# Varying a nanobody against a Bifidobacterium DUF2442 protein

The target is a DUF2442 domain-containing protein from Bifidobacterium: MSFLDYLCDVTEVVPLDGYKLRVVCSDGARGVFDMSKYLDEGDFRALRNQSVFRGVRLVAGAPTWPNGMDIAPERVRSDMIVD

The starting nanobody, numbered sequentially along its chain, is: QVQLQESGGGLVQPGSSLRLSCAASGFSFHHYAMHWVRQAPGKGPEWVSIILSDGGRTNYATSVKGRFSISRDNPSKTLYLQMNSLRPEDSAVYYCARGGGVLTEDGNINPEFDYRGQGTQVTVSS

Structure prediction before any mutation:
Amino acid sequence: MSFLDYLCDVTEVVPLDGYKLRVVCSDGARGVFDMSKYLDEGDFRALRNQSVFRGVRLVAGAPTWPNGMDIAPERVRSDMIVD
Amino acid sequence: QVQLQESGGGLVQPGSSLRLSCAASGFSFHHYAMHWVRQAPGKGPEWVSIILSDGGRTNYATSVKGRFSISRDNPSKTLYLQMNSLRPEDSAVYYCARGGGVLTEDGNINPEFDYRGQGTQVTVSS
């Protein structure tokens, strides 16, 4: 689990169909992060709105949405499906 | 219902310090980036600082960098702004805010907020 103890930035994020994100991380890893598992819980349900979800961008190395939600880059790196 | 309530403002002399607090309720505070924004009389809002949801990542307007420090305590749903070396030009109503922003090329964020509090007045006068 060494990567989970390692601070990592997301350096590129592109929204894909099916509530997925194409991502590149600062350690060079590339892959797909699946948001769908988060969208059934709490305030994350707001991201089901496609105009909000597809508005994702990077703020301080973290995926951040127009409603102000963000997800830690370490979670992205840990859970993404690496290419 | 989302509620944000700022406190800790006051009248101080130049060079003084103040610590602002913002109590949040009605949303999952720990999932949101939070901001401080200020507005001086007759001026538009000026973004001051952002802290991301986990508290580990921050950024500041160039006008306050090195003097102000943003922090948060997620268990108590509280946002803070430590303001040191205050100057007369820091006088404003300070608001905490939830929302996203657009990063400008000079390192500032143009805020797009869906909620903000009523604000707390900071006055720095000689």

The structures and binding effects described here, however plausible, are computed predictions rather than measurements.

## 1. Asp54Glu

Does Asp54Glu, in the binder's CDR2, confer improved recognition of the target?

Result: Yes, predicted recognition improves. Asp54 sits close to the like charge of target Glu74, whereas the longer glutamate rests against target Ala72. The extra reach probably eases the repulsion while adding some packing. This variant becomes the running best.

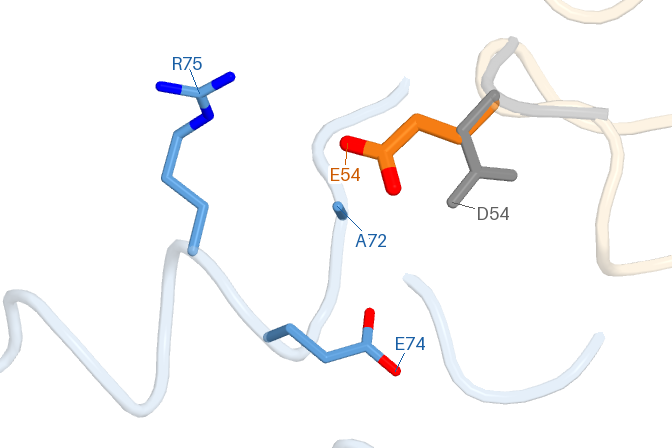
Asp54Glu, with the old side chain gray, the new one orange and target Ala72, Glu74 and Arg75 blue. Throughout, dashed lines are the polar contacts of just the one model drawn; some don't hold up in repeat predictions, and the text doesn't count them.

## 2. Tyr32Ala

Would ordering the CDR1 mutation Tyr32Ala give me a better binder than I have now?

Result: No, an equivalent binder is predicted. Tyr32 hydrogen-bonds to target Asp43 and lies against it, Gly68 and Met69; alanine only grazes the target. Binder His31 also loses its packing with Met69, but binder Ile50 gains packing with target Val59, and binder Arg98 bonds to the target's Asn67 backbone. These gains may offset the losses. Tyr32 stays.

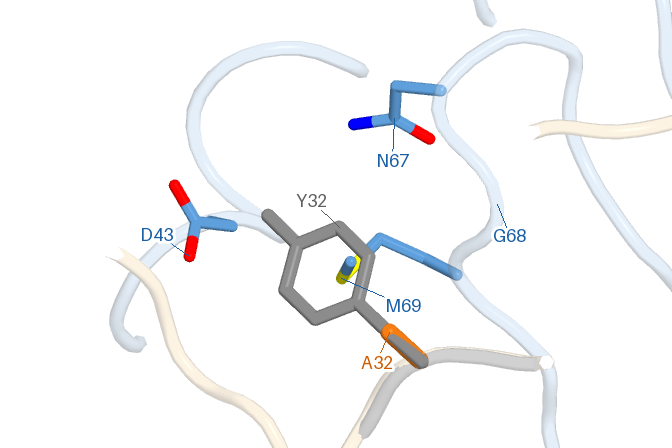
Tyr32Ala with target Asp43, Asn67, Gly68 and Met69.

## 3. Ile50Val

Does the Ile50Val variant retain less affinity for the target than the running best?

Result: No, its predicted affinity is about the same. In CDR2, Ile50 only brushes target Val59, while valine settles against it and binder Leu52 gains contact with target Ala62. This small hydrophobic rearrangement seems to bring no net benefit, and Ile50 stays.

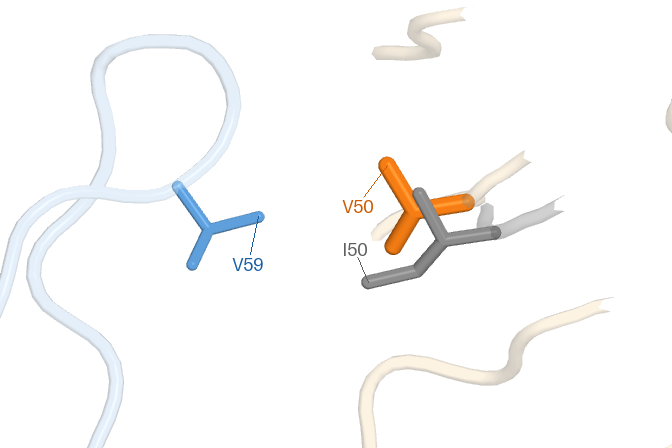
Ile50Val with target Val59.

## 4. Val102Tyr

Does Val102Tyr, in CDR3, improve recognition of the target?

Result: No; modelled recognition is essentially unaffected. Valine hardly reaches the target's Arg57, a strand residue, while tyrosine lies against it. Aromatic rings often pair well with arginine, but this contact appears to add little, so Val102 stays.

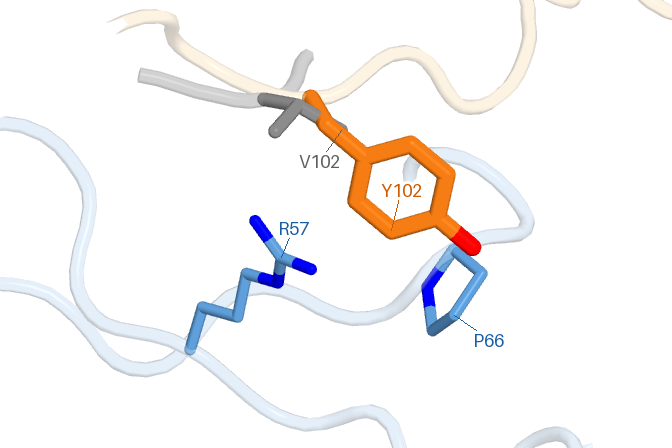
Val102Tyr with target Arg57 and Pro66.

## 5. Tyr32Trp/Ala33Lys

Would ordering Tyr32Trp/Ala33Lys give me a better binder?

Result: No, a far worse binder is predicted, with no reliable placement on the target. In the running best, Tyr32 bonds to target Asp43, and the Ala33 backbone bonds to target Gly68 and Asp70. So close an approach may leave little room for larger side chains, though neither mutation can be blamed alone.

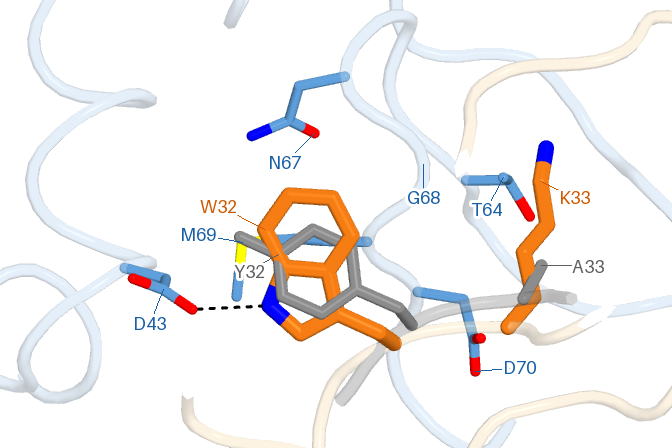
Tyr32Trp/Ala33Lys with target Asp43, Gly68, Met69 and Asp70.

## 6. Leu52Ile

Does the Leu52Ile variant retain less affinity than the running best?

Result: Yes, it is predicted to retain far less. Leu52, in CDR2, fits against target Val59, Ala60 and Asp70. Isoleucine is equally large but branches nearer the backbone, so shape may matter here beyond hydrophobicity. The variant has no dependable bound structure to confirm this.

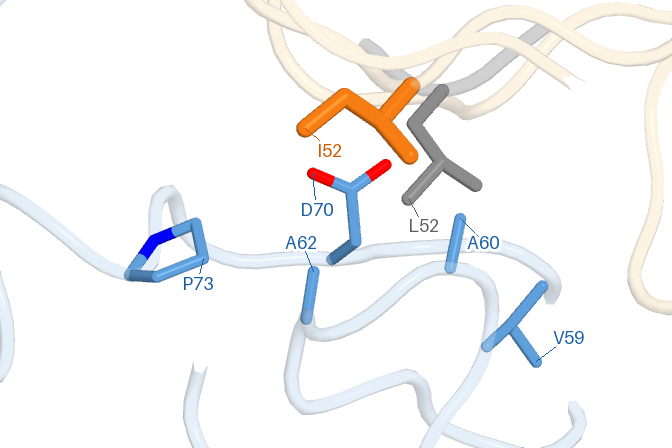
Leu52Ile with target Val59, Ala60, Ala62 and Asp70.

## 7. Arg57Val/Val102Tyr

Does Arg57Val/Val102Tyr confer improved recognition?

Result: No, predicted recognition worsens greatly, and the binding arrangement becomes uncertain. The binder's Arg57, in CDR2, forms salt bridges with target Asp9 and Glu74 and hydrogen bonds with the backbone of target Cys8 and Ala60. A valine side chain can do neither. Since Val102Tyr alone changes little, Arg57Val is the likely cause.

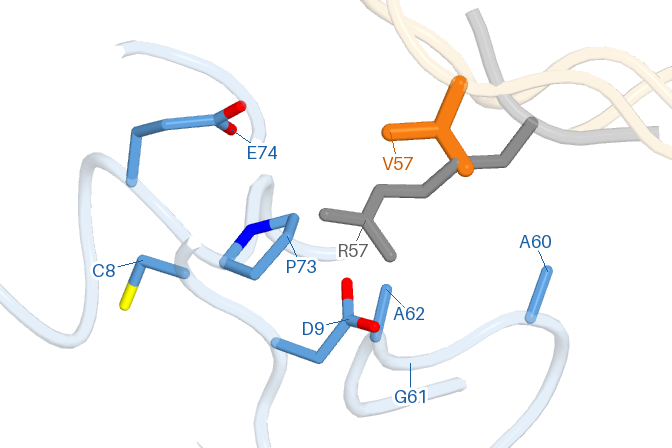
Arg57Val with target Cys8, Asp9, Ala60 and Glu74.

## 8. Tyr32Phe/Leu52Ile

Would Tyr32Phe/Leu52Ile give me a better binder than I have now?

Result: No, a worse binder is expected, and its contacts cannot be assigned with confidence. Phenylalanine lacks the hydroxyl that tyrosine can offer target Asp43, and isoleucine reshapes the side chain facing target Val59 and Ala60. Leu52Ile is harmful alone and could account for the decline; why the pair suffers less is unclear.

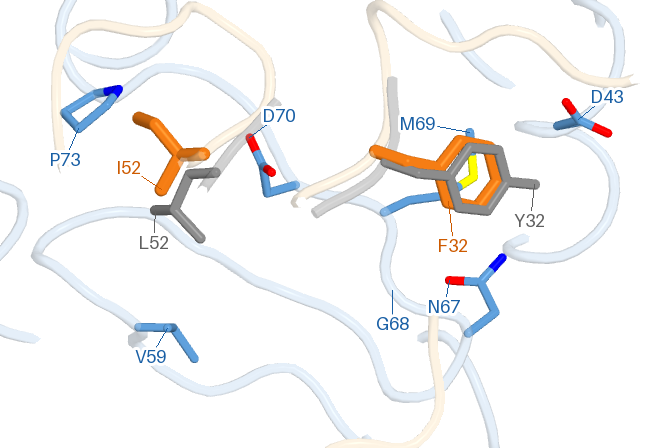
Tyr32Phe/Leu52Ile with target Asp43, Val59, Met69 and Asp70.

## 9. Ser53Lys/Val102Trp

Does the Ser53Lys/Val102Trp variant retain less affinity than the running best?

Result: Yes, it retains less predicted affinity, and no trustworthy complex emerges. Ser53, in CDR2, bonds to target Asp70 through both backbone and hydroxyl. Lysine offers a complementary charge but may be too long for that geometry. Tryptophan also adds bulk near target Arg57, and the two effects cannot be separated.

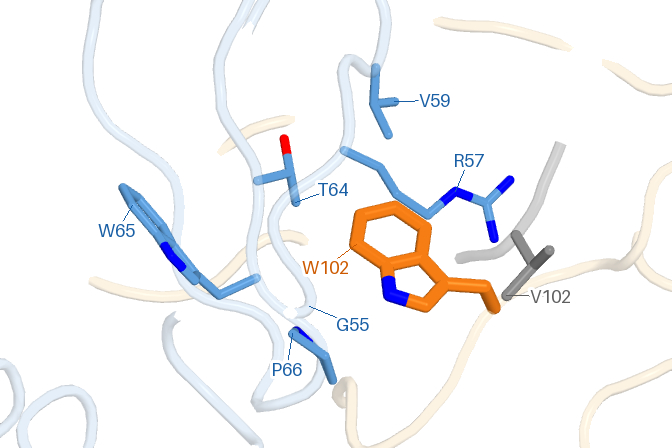
Val102Trp with target Arg57, Val59, Trp65 and Pro66.

## 10. Ser28His/Val102Gln

Does Ser28His/Val102Gln improve recognition of the target?

Result: No; computed recognition is about the same. In CDR1, histidine preserves serine's hydrogen bonding to target Asp43 and adds packing there. Glutamine, like valine, only skims target Arg57. Both positions seem tolerant, and neither mutation is kept.

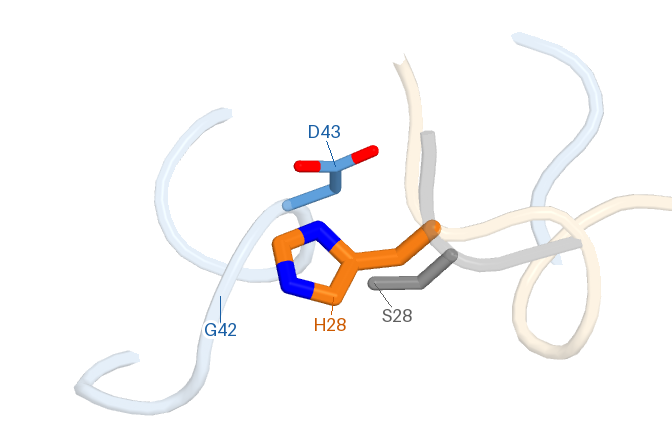
Ser28His with target Gly42 and Asp43.

## 11. Leu103Asp

Would ordering Leu103Asp, in CDR3, give me a better binder?

Result: Yes, a better binder is predicted. Leucine makes no consistent contact with the target, whereas aspartate hydrogen-bonds to the backbone of target Ala60. A carboxylate is a good partner for a backbone amide, which may explain the gain. Leu103Asp joins Asp54Glu in the running best.

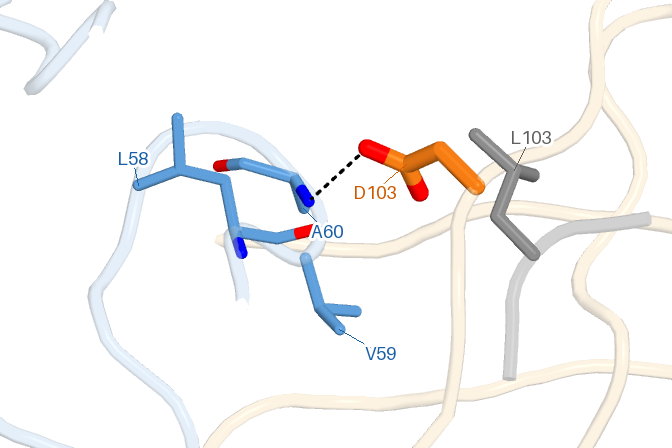
Leu103Asp with target Leu58, Val59 and Ala60.

## 12. Arg57Tyr

Does the Arg57Tyr variant retain less affinity than the running best?

Result: Yes, far less in the prediction, which finds no convincing way to seat it. The binder gives up the arginine that pairs with target Asp9 and Glu74, bonds to the Cys8 and Ala60 backbone and leans on Pro73. Tyrosine can hydrogen-bond too, but its rigid ring probably fits this polar site poorly.

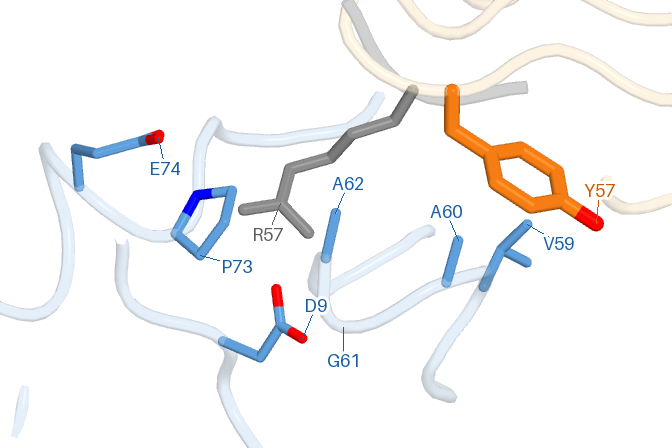
Arg57Tyr with target Asp9, Ala60, Pro73 and Glu74.

## 13. His31Ile/Gly100His

Does His31Ile/Gly100His confer improved recognition?

Result: No, predicted recognition worsens sharply. In CDR1, Ile31 still contacts target Phe44 and Met69 and adds Asp43, but lacks His31's backbone bond to Asp70. In CDR3, His100 presses against target Pro66 and bonds to its backbone, where glycine made only light contact. Elsewhere, binder Tyr32 loses packing with target Asn67, while binder Glu54 gains it with Ala72. The lost backbone bond or the bulk at position 100 may outweigh the new contacts.

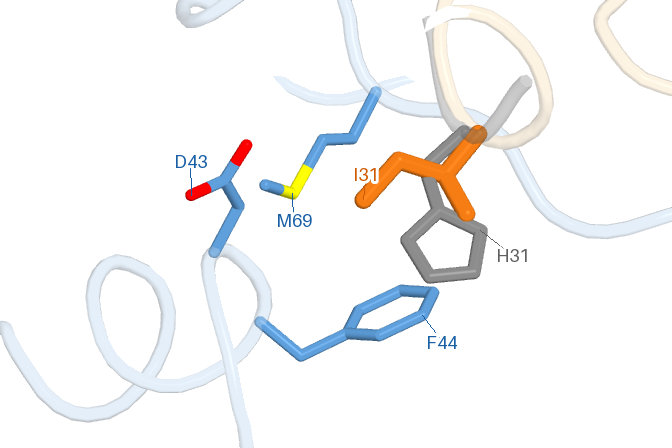
His31Ile with target Asp43, Phe44 and Met69.

## 14. Tyr32Asp/Gly100Ser

Would Tyr32Asp/Gly100Ser give me a better binder than I have now?

Result: No, the prediction is a much worse binder without a well-defined bound position. Aspartate replaces a hydrogen-bond partner of target Asp43 with a like charge. Serine adds a side chain where glycine skims target Trp65, Pro66 and Gly68. Repulsion, crowding or both could be responsible.

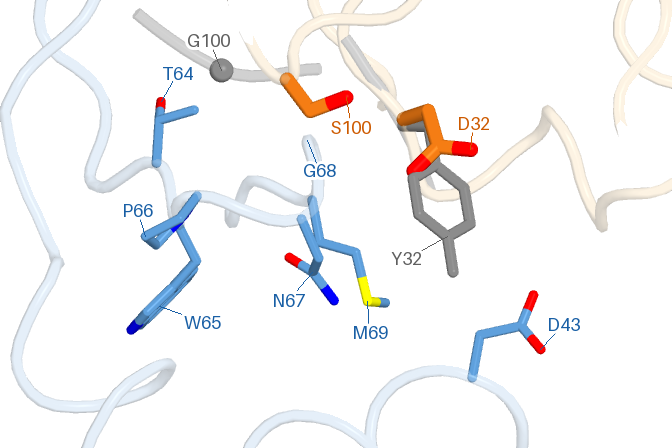
Tyr32Asp/Gly100Ser with target Asp43, Trp65, Pro66 and Gly68.

## 15. Ser28Asn

Does the Ser28Asn variant retain less affinity than the running best?

Result: No, it is expected to retain about the same. Ser28 bonds to target Asp43 through its backbone, while asparagine bonds through its side chain and rests against that residue. One polar contact apparently substitutes for another, and the mutation is not kept.

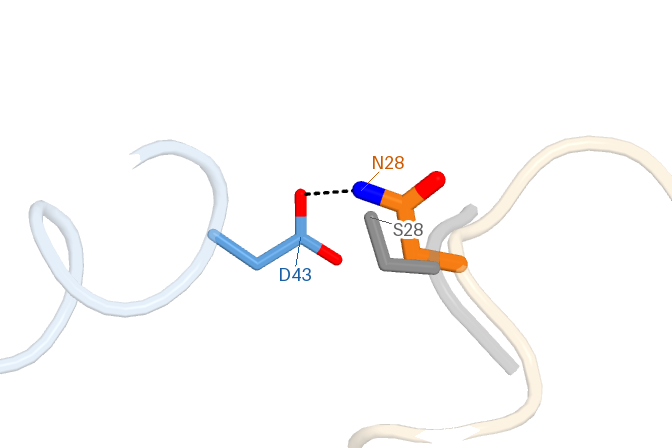
Ser28Asn with target Asp43.

## 16. Ser28Thr/Arg57Asn

Does Ser28Thr/Arg57Asn improve recognition of the target?

Result: Yes, modelled recognition improves. Thr28 keeps the backbone bond to target Asp43 and adds packing and further bonding to its side chain and backbone. Nearby, binder His31 gains contact with target Gly42 and Glu41 and bonds to the Asp43 backbone.

Asn57 gives up arginine's salt bridges and its Cys8 and Pro73 contacts, but hydrogen-bonds to target Asp9 and the Ala60 backbone, suggesting that well-placed polar groups can serve without a positive charge. Binder Val102 loses its packing with target Arg57. Neither mutation is tested alone, so the credit belongs to the pair, and both enter the running best.

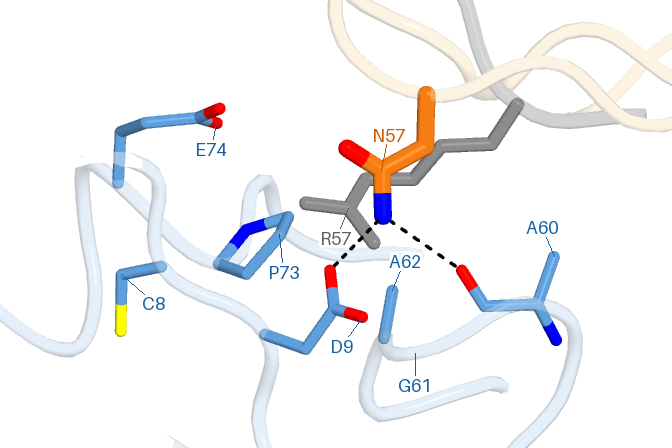
Arg57Asn with target Cys8, Asp9, Ala60 and Glu74.

## 17. Gly100Thr

Would ordering Gly100Thr give me a better binder?

Result: No, a far worse binder is predicted, and its placement is unresolved. Gly100 makes only glancing contact with target Gly68, so lost contacts do not explain the drop. Glycine may provide clearance or a backbone shape that CDR3 needs, which would also fit the variants carrying histidine or serine here.

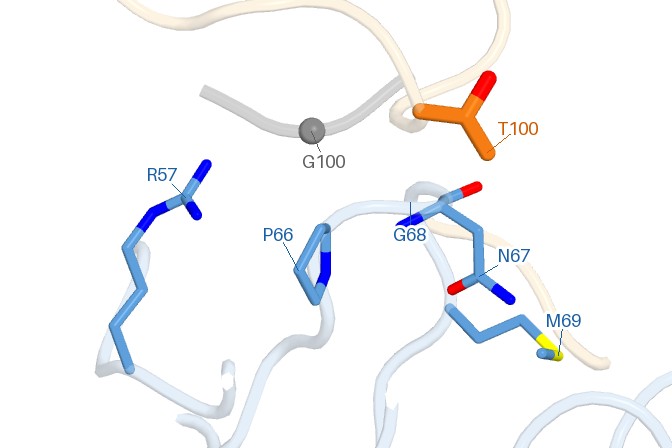
Gly100Thr laid onto the earlier design's pose, with target Pro66, Asn67 and Gly68.

## 18. Ala33Val

Does the Ala33Val variant retain less affinity than the running best?

Result: Yes, its predicted affinity is lower. Valine keeps the backbone bond to target Gly68 but trades the bond to Asp70 for packing. Binder Leu52 loses its packing with Asp70, and binder Thr28 and His31 lose their bonds to the target's Asp43 backbone. The branched side chain may push CDR1 out of position, and Ala33 stays.

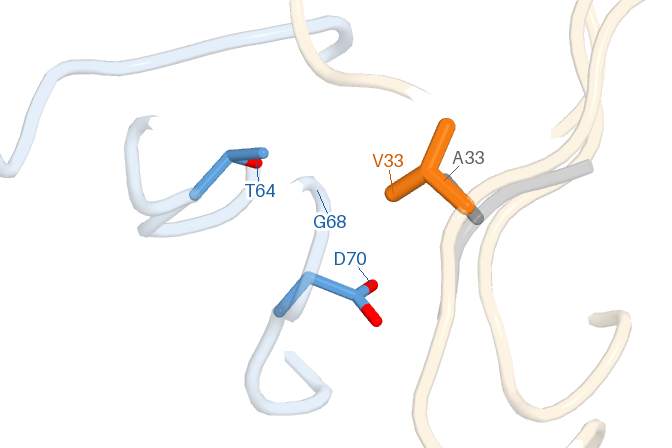
Ala33Val with target Thr64, Gly68 and Asp70.

## What this target wants from a binder

The best design of the series carries Ser28Thr/Asp54Glu/Arg57Asn/Leu103Asp: QVQLQESGGGLVQPGSSLRLSCAASGFTFHHYAMHWVRQAPGKGPEWVSIILSEGGNTNYATSVKGRFSISRDNPSKTLYLQMNSLRPEDSAVYYCARGGGVDTEDGNINPEFDYRGQGTQVTVSS

It is predicted to bind far better than the start, with moderate confidence in its modelled interface.

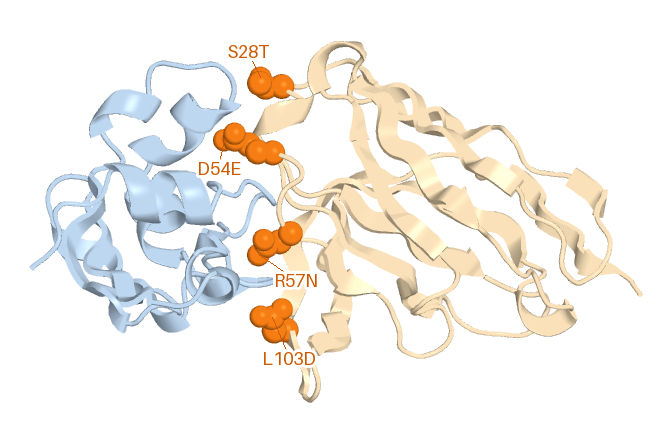
The whole final complex, with the target pale blue, the binder pale orange and the side chains that differ from the start as orange spheres.

The predictions favor a CDR1 lying close against target Asp43 and the loop from Gly68 to Asp70. That means a polar residue such as threonine at binder position 28, His31 against target Phe44 and Met69, and a small Ala33 whose backbone can bond to the loop. Tyr32 contacts this patch too, yet alanine does about as well.

In CDR2, they favor leucine at 52, a small hydrogen-bonding Ser53 facing target Asp70, and glutamate at 54, which in the final design meets target Ala72 and forms a salt bridge with Arg75. Position 57 suits a hydrogen-bond donor, asparagine or arginine, that reaches target Asp9 and Ala60.

In CDR3, they favor glycine at 100, next to the Gly101 backbone that bonds to target Arg57. Position 102 accepts tyrosine or glutamine without evident benefit. Aspartate is preferred to leucine at 103, although its bond to target Ala60 is not among the final design's contacts.

The predictions argue against added bulk at binder positions 33 and 100, isoleucine at 52, and valine or tyrosine at 57. Isoleucine at 31, tryptophan, phenylalanine or aspartate at 32, lysine at 53 and tryptophan at 102 appear only in unfavorable pairs, so their individual costs remain uncertain.